# Designing a nanobody against an Olsenella GIY-YIG catalytic domain protein

The target, a GIY-YIG catalytic domain protein from Olsenella: MDEGAGHYYVYVMTCADGSLYSGMTTDAVRRVREHLSRGTRSARYTRSHPVTGVAALWEAPDRSSASRLEWRLHHMTRSQKDRLVAHPRDAGHEFVAYDEAVRMAIWNSARTS

The starting nanobody, numbered sequentially along its chain: QVQLVESGGGLVQAGGSLRLSCAASGNISKDALFGWYRQTPGSQRELVATILSRYGDFAGNTNYVDSVKGRFTISGDNAKNTVYLQMSSLKPEDTAVYYCNLYQMGTYGKGALNYWGQGTQVTVSS

The predicted pose of the binder on its target:
């Protein structure tokens, strides 16, 4: 079983109305591109709430860890989510938090075709 | 694990061109963010441009700071594992030490996530 070869990311997107959308993916650039397209591969939420940026990005050690962090994000209050986004290492020692330079590069890459 | 070696700096008159190279050796992750930064004495390093490598492919996923847009181009050569910064229409304010940077993703923290080259001096005379 080679789960260590997979790459699991958890992300928080900002939306035009000021809301936050969280999810997980194995390919951050592809997923952001899908959200930007607002087509059949985007989330139902982001079709009606255009994304404007990547507020947070973590790499998880495996799918289970990514799913648990995604579940936590979905069950946080907005205030809790804002706090975690501002202090991303608080997600846990098992996650690698990516800084603004990386998040901006992913965002810009997704916006170009 | 990964070593970055810059080259191509030098002295050039305003309006001229230079091409910087950053040769990477070692094991590069499938998701790698290469960047050029620059620094003048007494200042922090500033981002100039980035290019995202996906599975060793530099498919034109680039980003530039506003001050260099239209004048600088970042690119990559998969076969040589090398990233370039083509600088044209150079101005005296472009004078700085230019550093190559690599940020590795998808390694889950194995090895260093962030690598810097030694830097190469670019001097633009008026």
């Amino acid at each position: 079983m080679d789960e260590g070869a997979g790459h699991y990311y958890v992300y928080v997107m900002t939306c035009a109305d000021g809301s936050l959308y969280s999810g997980m993916t194995t390919d951050a650039v592809r997923r952001v591109r899908e959200h930007l397209s607002r087509g059949t591969r985007s989330a139902r939420y982001t079709r009606s709430h255009p994304v404007t940026g990547v507020a947070a990005l973590w790499e998880a050690p495996d799918r289970s860890s990514a799913s648990r962090l995604e579940w936590r994000l979905h069950h946080m209050t907005r205030s809790q989510k804002d706090r975690l986004v501002a202090h991303p290492r608080d997600a846990g020692h098992e996650f690698v938090a990516y800084d603004e330079a990386v998040r901006m590069a992913i965002w810009n890459s997704a916006r170009t075709s | 694990q990964v070593q970055l070696v810059e080259s191509g700096g030098g002295l050039v008159q305003a309006g001229g061109s230079l091409r910087l190279s950053c040769a990477a050796s070692g094991n590069i992750s499938k998701d790698a963010l290469f960047g050029w930064y620059r620094q003048t004495p007494g200042s922090q390093r500033e981002l100039v441009a980035t290019i995202l490598s996906r599975y060793g492919d530099f498919a034109g996923n680039t980003n530039y700071v506003d001050s260099v847009k239209g004048r600088f181009t970042i690119s990559g050569d998969n076969a040589k594992n090398t990233v370039y910064l083509q600088m044209s229409s150079l101005k005296p304010e472009d004078t700085a030490v230019y550093y190559c940077n690599l940020y590795q993703m998808g390694t889950y923290g194995k090895g260093a996530l962030n690598y810097w080259g030694q830097g190469t001096q670019v001097t633009v005379s008026s």

Every structure and binding outcome here is a computational prediction, not a laboratory observation.

## CDR2 and the neighboring loops

The first round makes R54Y in the nanobody's CDR2, and the variant ranks worse than the starting design. R54 forms a salt bridge with target D27, which a neutral tyrosine cannot reproduce. The variant has no reliable placement on the target, suggesting that this design leans on the charge pair.

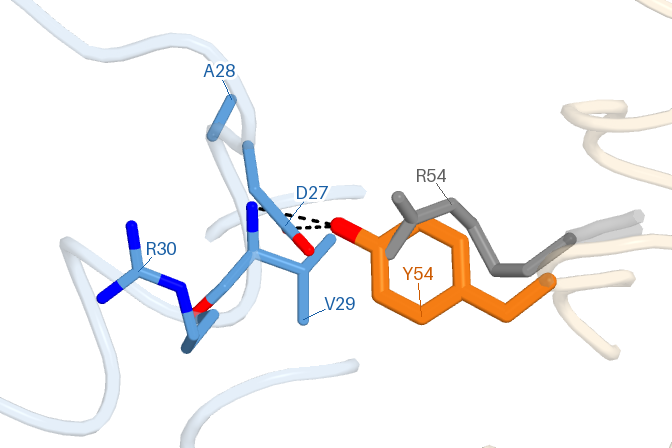
R54Y near target D27, V29 and R30, with the old side chain gray, the new one orange and target residues blue. Here and below, any dashes link polar atoms that lie close in one sampled model; a bond that most other predictions lack is treated as absent in the text.

Next come D31S in CDR1 with Y103D and Q104N in CDR3, and the modelled interface deteriorates sharply. In the parent (the best design so far), D31 hydrogen bonds to target Y9, Y103 rests against target Y98 and V102, and Q104 grazes Y98. All the replacements are smaller and the binding position becomes uncertain, but no single change can be blamed.

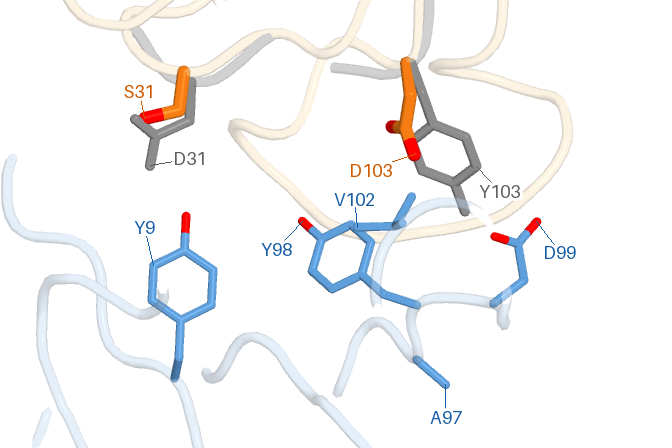
Y103D and D31S overlaid on the parent's pose, near target Y9, Y98 and V102.

With L113Y in CDR3, the ranking is essentially unchanged. Tyrosine lies against target V96 just as leucine does. Elsewhere, gains such as a hydrogen bond from binder N61 to target S109 may offset losses such as the one from binder G106 to target Y98. The starting design remains the parent.

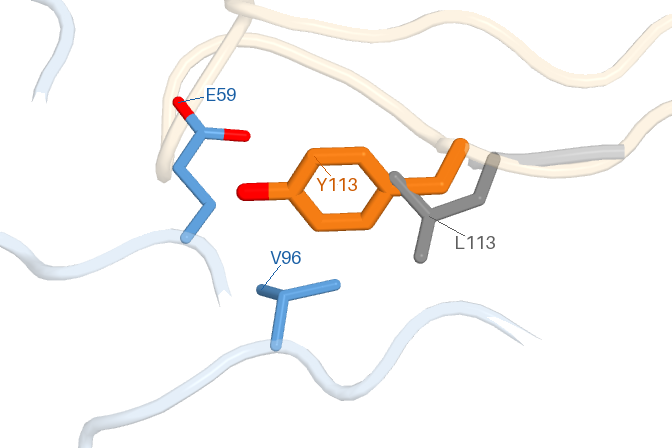
L113Y beside target V96 and E59.

D31I, now the only change, ranks far worse. Isoleucine's side chain cannot hydrogen bond to target Y9 as aspartate does, and the model finds no convincing arrangement of the complex. The CDR1 aspartate seems to help locate this binder.

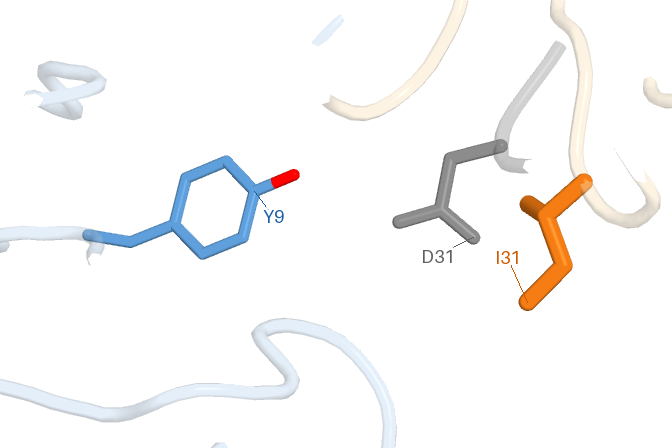
D31I next to target Y9.

## CDR3 along the target's strands

Under G106D, the modelled interface deteriorates severely. This CDR3 glycine uses its backbone to hydrogen bond with target H7, Y9, E59 and Y98. Such a close approach probably leaves little room for a side chain, least of all an acidic one near E59, and the variant fails to settle into a clear pose.

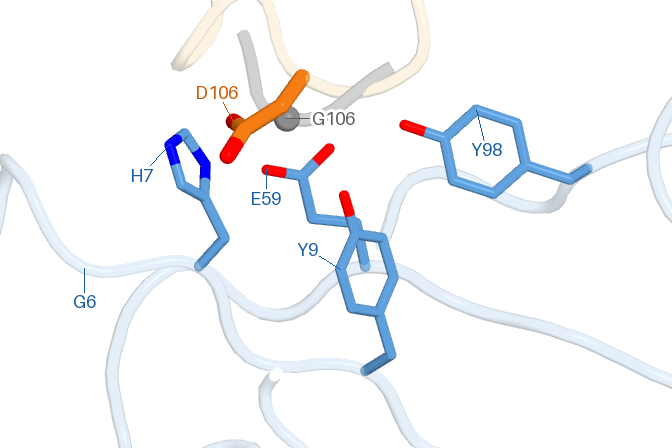
G106D overlaid on the parent's pose, among target H7, Y9, E59 and Y98.

Pairing D31L with Y108G gives a design that ranks worse. Besides the aspartate's bond to target Y9, it gives up a CDR3 tyrosine that lies across target E59, A60, P61 and E94 and hydrogen bonds to the backbone of E94. Either loss could explain why its placement is unresolved.

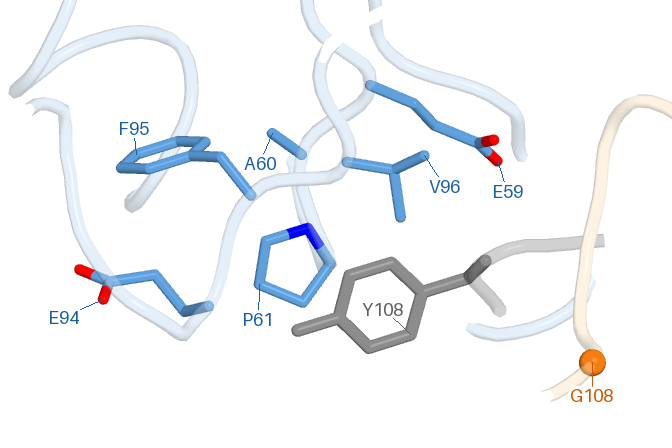
Y108G overlaid on the parent's pose, near target E59, A60, P61 and E94.

The following round combines L33V in CDR1 with Y103Q and M105F in CDR3, and the modelled interface improves. V33 keeps leucine's contact with target A105 and adds V102. Q103 gives up target Y98 but stays against V102 and hydrogen bonds to D99.

Where methionine meets only target Y98, F105 nestles among Y9, Y98, V102 and I106, an aromatic and aliphatic cluster that should suit a phenyl ring. The credit cannot be divided among the changes, and all three pass into the new parent.

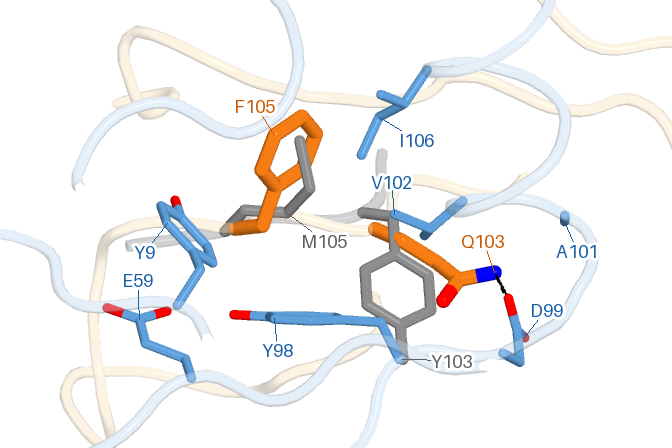
M105F and Y103Q among target Y9, Y98, D99, V102 and I106.

Y108D ranks worse than this parent. The tyrosine covers the target from E59 to P61 and reaches E94 and V96, whereas aspartate only brushes H7, E59 and P61. A short, negative side chain is probably a poor match for a patch flanked by glutamates.

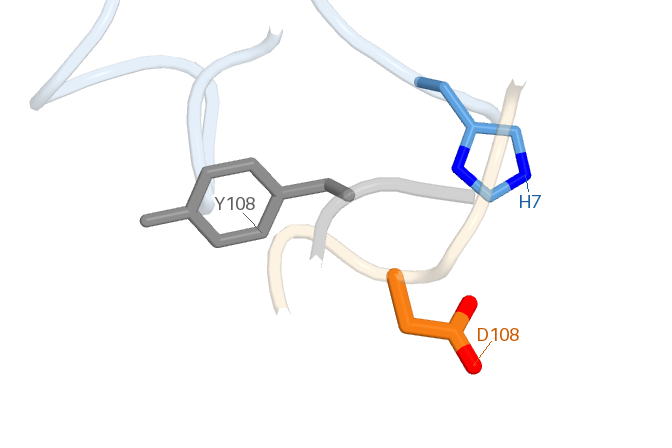
Y108D near target H7, with the parent overlaid on the variant's pose.

## The loops around target D27 and V96

With R54P in CDR2, the modelled interface deteriorates badly. In this parent R54 pairs with target D27 and leans on V29, though it also sits near the like charge of R33. Proline offers D27 no polar partner and restricts the loop's backbone, either of which may be why no dependable pose emerges.

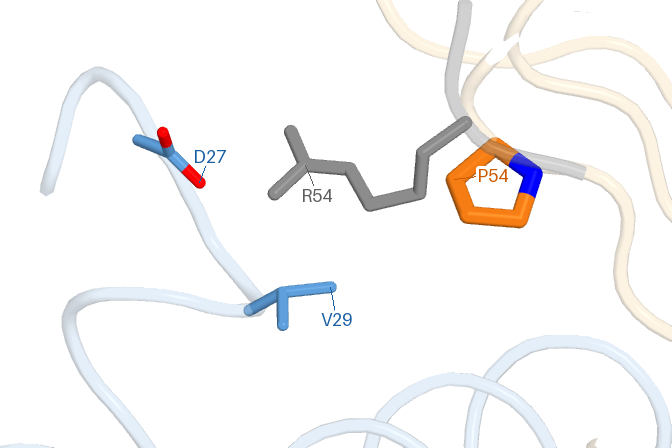
R54P beside target D27 and V29.

R54Y and L113Y are then made together, and the design ranks better. Y54 replaces the salt bridge with a hydrogen bond to target D27 and lies against D27 and V29, without bringing a positive charge near R33. Y113 extends from target V96 to Y98 and hydrogen bonds to the backbone of A97. Binder Y55 also gains a bond to D27, and the backbone of binder Q104 gains one to Y98.

Both changes are carried forward, although neither helps alone in the starting design. The difference may come from their pairing or from the changes inherited at 33, 103 and 105.

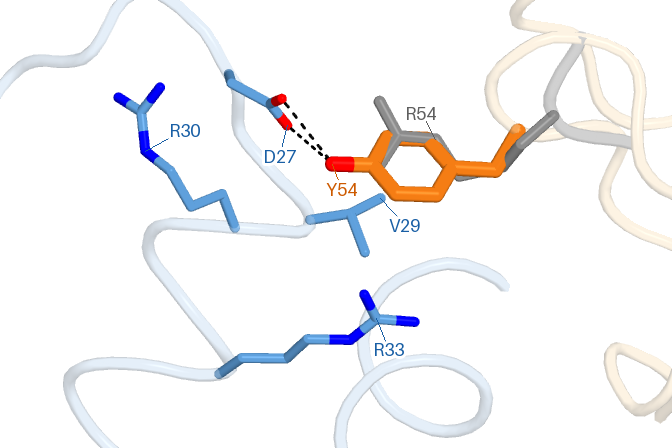
R54Y among target D27, V29, R30 and R33.

After Q104W and Y113D in CDR3, the modelled interface deteriorates. W104 only skims target Y98, without the backbone hydrogen bond that Q104 makes. D113 has no lasting contact where tyrosine spans target V96 to Y98. Both changes loosen the hold on the same target loop, so either may be responsible.

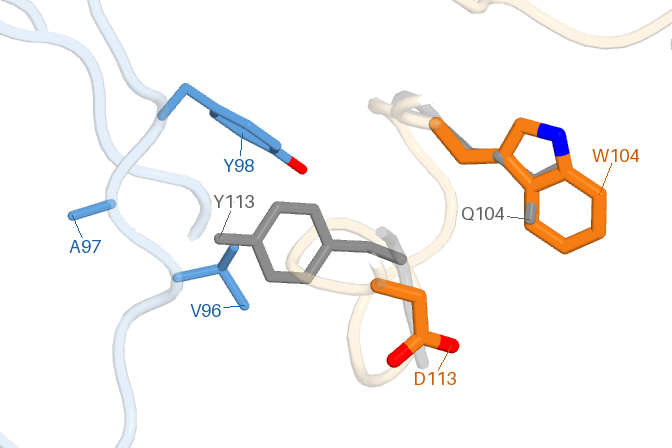
Y113D and Q104W along target V96, A97 and Y98.

## Target E59, Y9 and their surroundings

A round of L52F, G106A and Y113G ranks far worse. L52 in CDR2 has only glancing contact with the target, but G106 bonds through its backbone to target H7, Y9 and E59, and Y113 covers V96 and Y98. The complex can no longer be placed reliably. Crowding at 106 and the missing ring at 113 are both plausible causes.

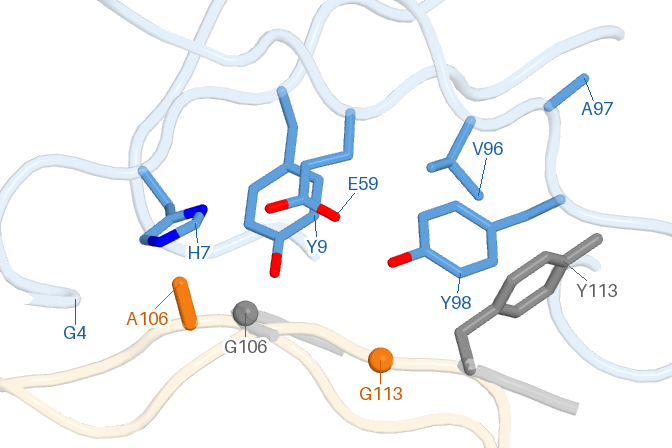
G106A and Y113G near target H7, Y9, E59, V96 and Y98.

Y55N, F105Y and G106D together make the modelled interface deteriorate steeply. They alter the tyrosine bonded to target D27, add a hydroxyl in the cluster around target Y98, and replace the glycine, leaving the pose undetermined. Since G106D is very damaging alone in the starting design, this says little about the other two changes.

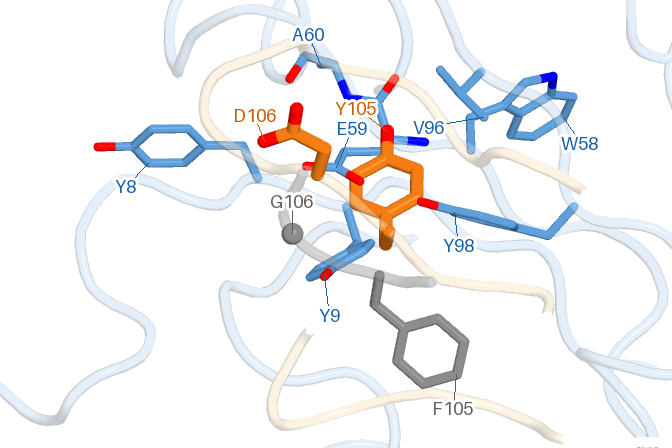
F105Y and G106D overlaid on the parent's pose, near target Y9, E59 and Y98.

Y108M in CDR3 ranks better and becomes the parent. Methionine still lies along target E59, A60 and P61, but drops the tyrosine's hydrogen bonds and its reach to E94 and V96. Meanwhile, framework L47 gains contact with target A101. A flexible, nonpolar side chain may let the binder seat more comfortably, though the contacts alone do not explain the gain.

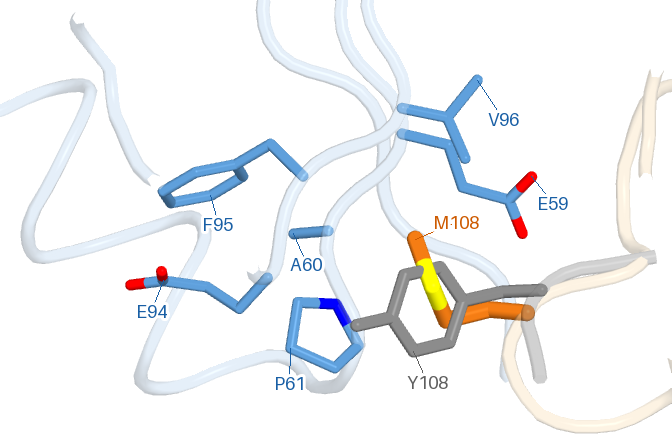
Y108M beside target E59, A60, P61 and E94.

The neighboring changes G106Q, T107K and M108I rank far worse. Q106 meets target H7 instead of making glycine's backbone bonds to Y9 and E59. K107 only grazes H7, as threonine does E59, and I108 keeps none of methionine's stable contacts. Binder Y113 also loses target Y98. This stretch of CDR3 appears to lose its grip as a whole.

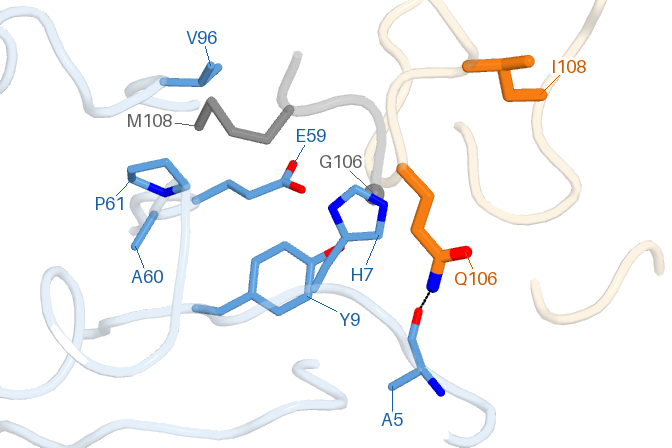
G106Q and M108I near target H7, Y9, E59 and P61.

For L52I with G106S, the modelled interface deteriorates greatly, and no trustworthy pose remains. L52 is only loosely in touch with target V29, A105 and S109, while G106 bonds to Y9 and E59. Serine is the likelier culprit given the other results at 106, but this round does not isolate it.

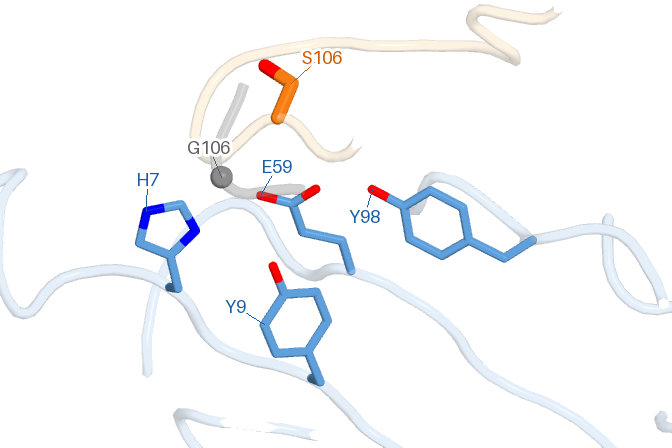
G106S among target H7, Y9, E59 and Y98.

## The target's C-terminal helix

L52H ranks worse. Histidine engages the helix more than leucine does, pressing against target I106 and S109 and hydrogen bonding to S109, while binder N61 gains a bond to target T112. These contacts do not account for the result. One possibility is that partly burying a polar ring costs more than the new bonds repay.

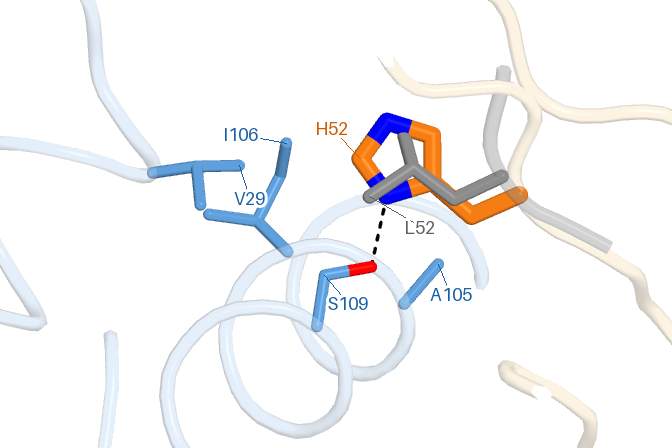
L52H near target V29, A105, I106 and S109.

With Y55T, F105W and T107I, the modelled interface deteriorates. T55 loses tyrosine's bond to target D27. W105 keeps phenylalanine's partners and adds target V29, while I107 lies against target Y98 and makes backbone bonds to E59 and Y98. However, the binder shifts, parting its V33 from target V102 and its L47 from A101. The added bulk may win local contacts at the expense of the wider fit.

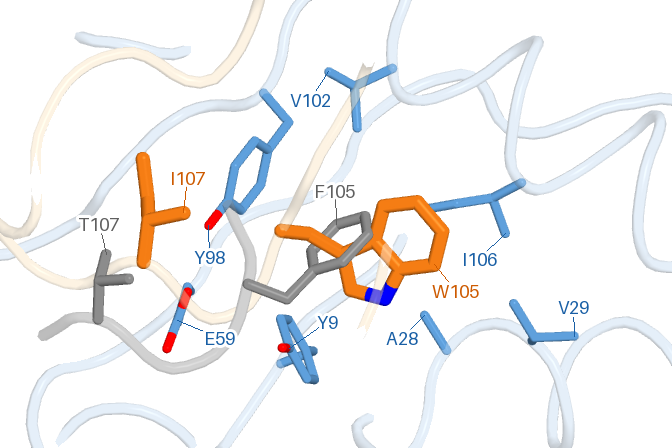
F105W and T107I among target Y9, V29, E59, Y98 and I106.

T50S in CDR2 ranks far worse. Threonine and serine both make only faint contact with target A101 and A105, yet binder N61 loses its bond to target S109 and F105 loses target Y9. Threonine's methyl group may support the binder's own shape, an effect its direct contacts would not reveal.

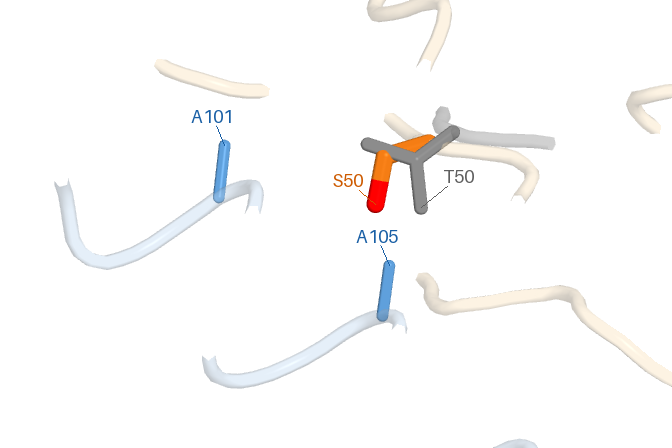
T50S facing target A101 and A105.

## What this target wants from a binder

The best design carries L33V, R54Y, Y103Q, M105F, Y108M and L113Y. It ranks far better than the start, and its interface is predicted with confidence.

Its sequence: QVQLVESGGGLVQAGGSLRLSCAASGNISKDAVFGWYRQTPGSQRELVATILSYYGDFAGNTNYVDSVKGRFTISGDNAKNTVYLQMSSLKPEDTAVYYCNLQQFGTMGKGAYNYWGQGTQVTVSS

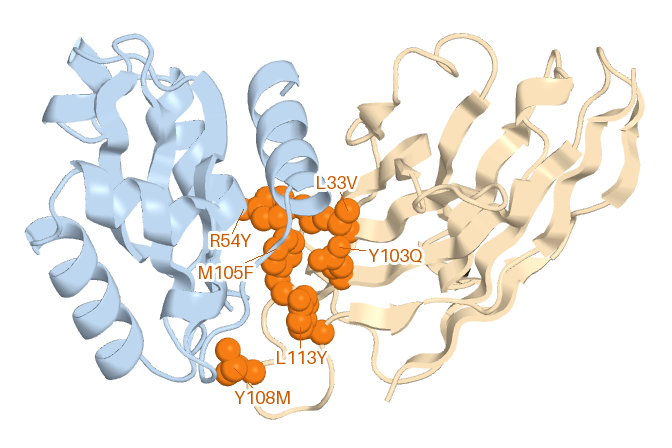
The final complex, with the target pale blue, the binder pale orange and side chains that differ from the start as orange spheres.

The predictions favor a CDR3 that brings its backbone close to target Y9 and E59 through G106. Beside it, they favor phenylalanine at 105 in the target's Y9, Y98, V102 and I106 cluster, and flexible, nonpolar methionine at 108 along target E59 to P61. Binder Q103 supplies a polar partner for target D99, the backbone of Q104 bonds to Y98, and aromatic Y113 covers V96 and Y98.

Target D27 favors a polar partner at binder position 54: arginine at first, and tyrosine, joined by Y55, in the later setting. Along the target helix, nonpolar V33 and L47 of the binder meet V102, A105 and A101, while framework N61 and N63 hydrogen bond to S109 and N108.

The predictions argue against any side chain tried at binder position 106, although only aspartate is tested alone. They also disfavor aspartate at 108, proline at 54, histidine at 52, serine at 50 and, in the starting design, isoleucine at 31. More contacts do not guarantee a better predicted interface, and a residue with little direct contact can still be worth keeping.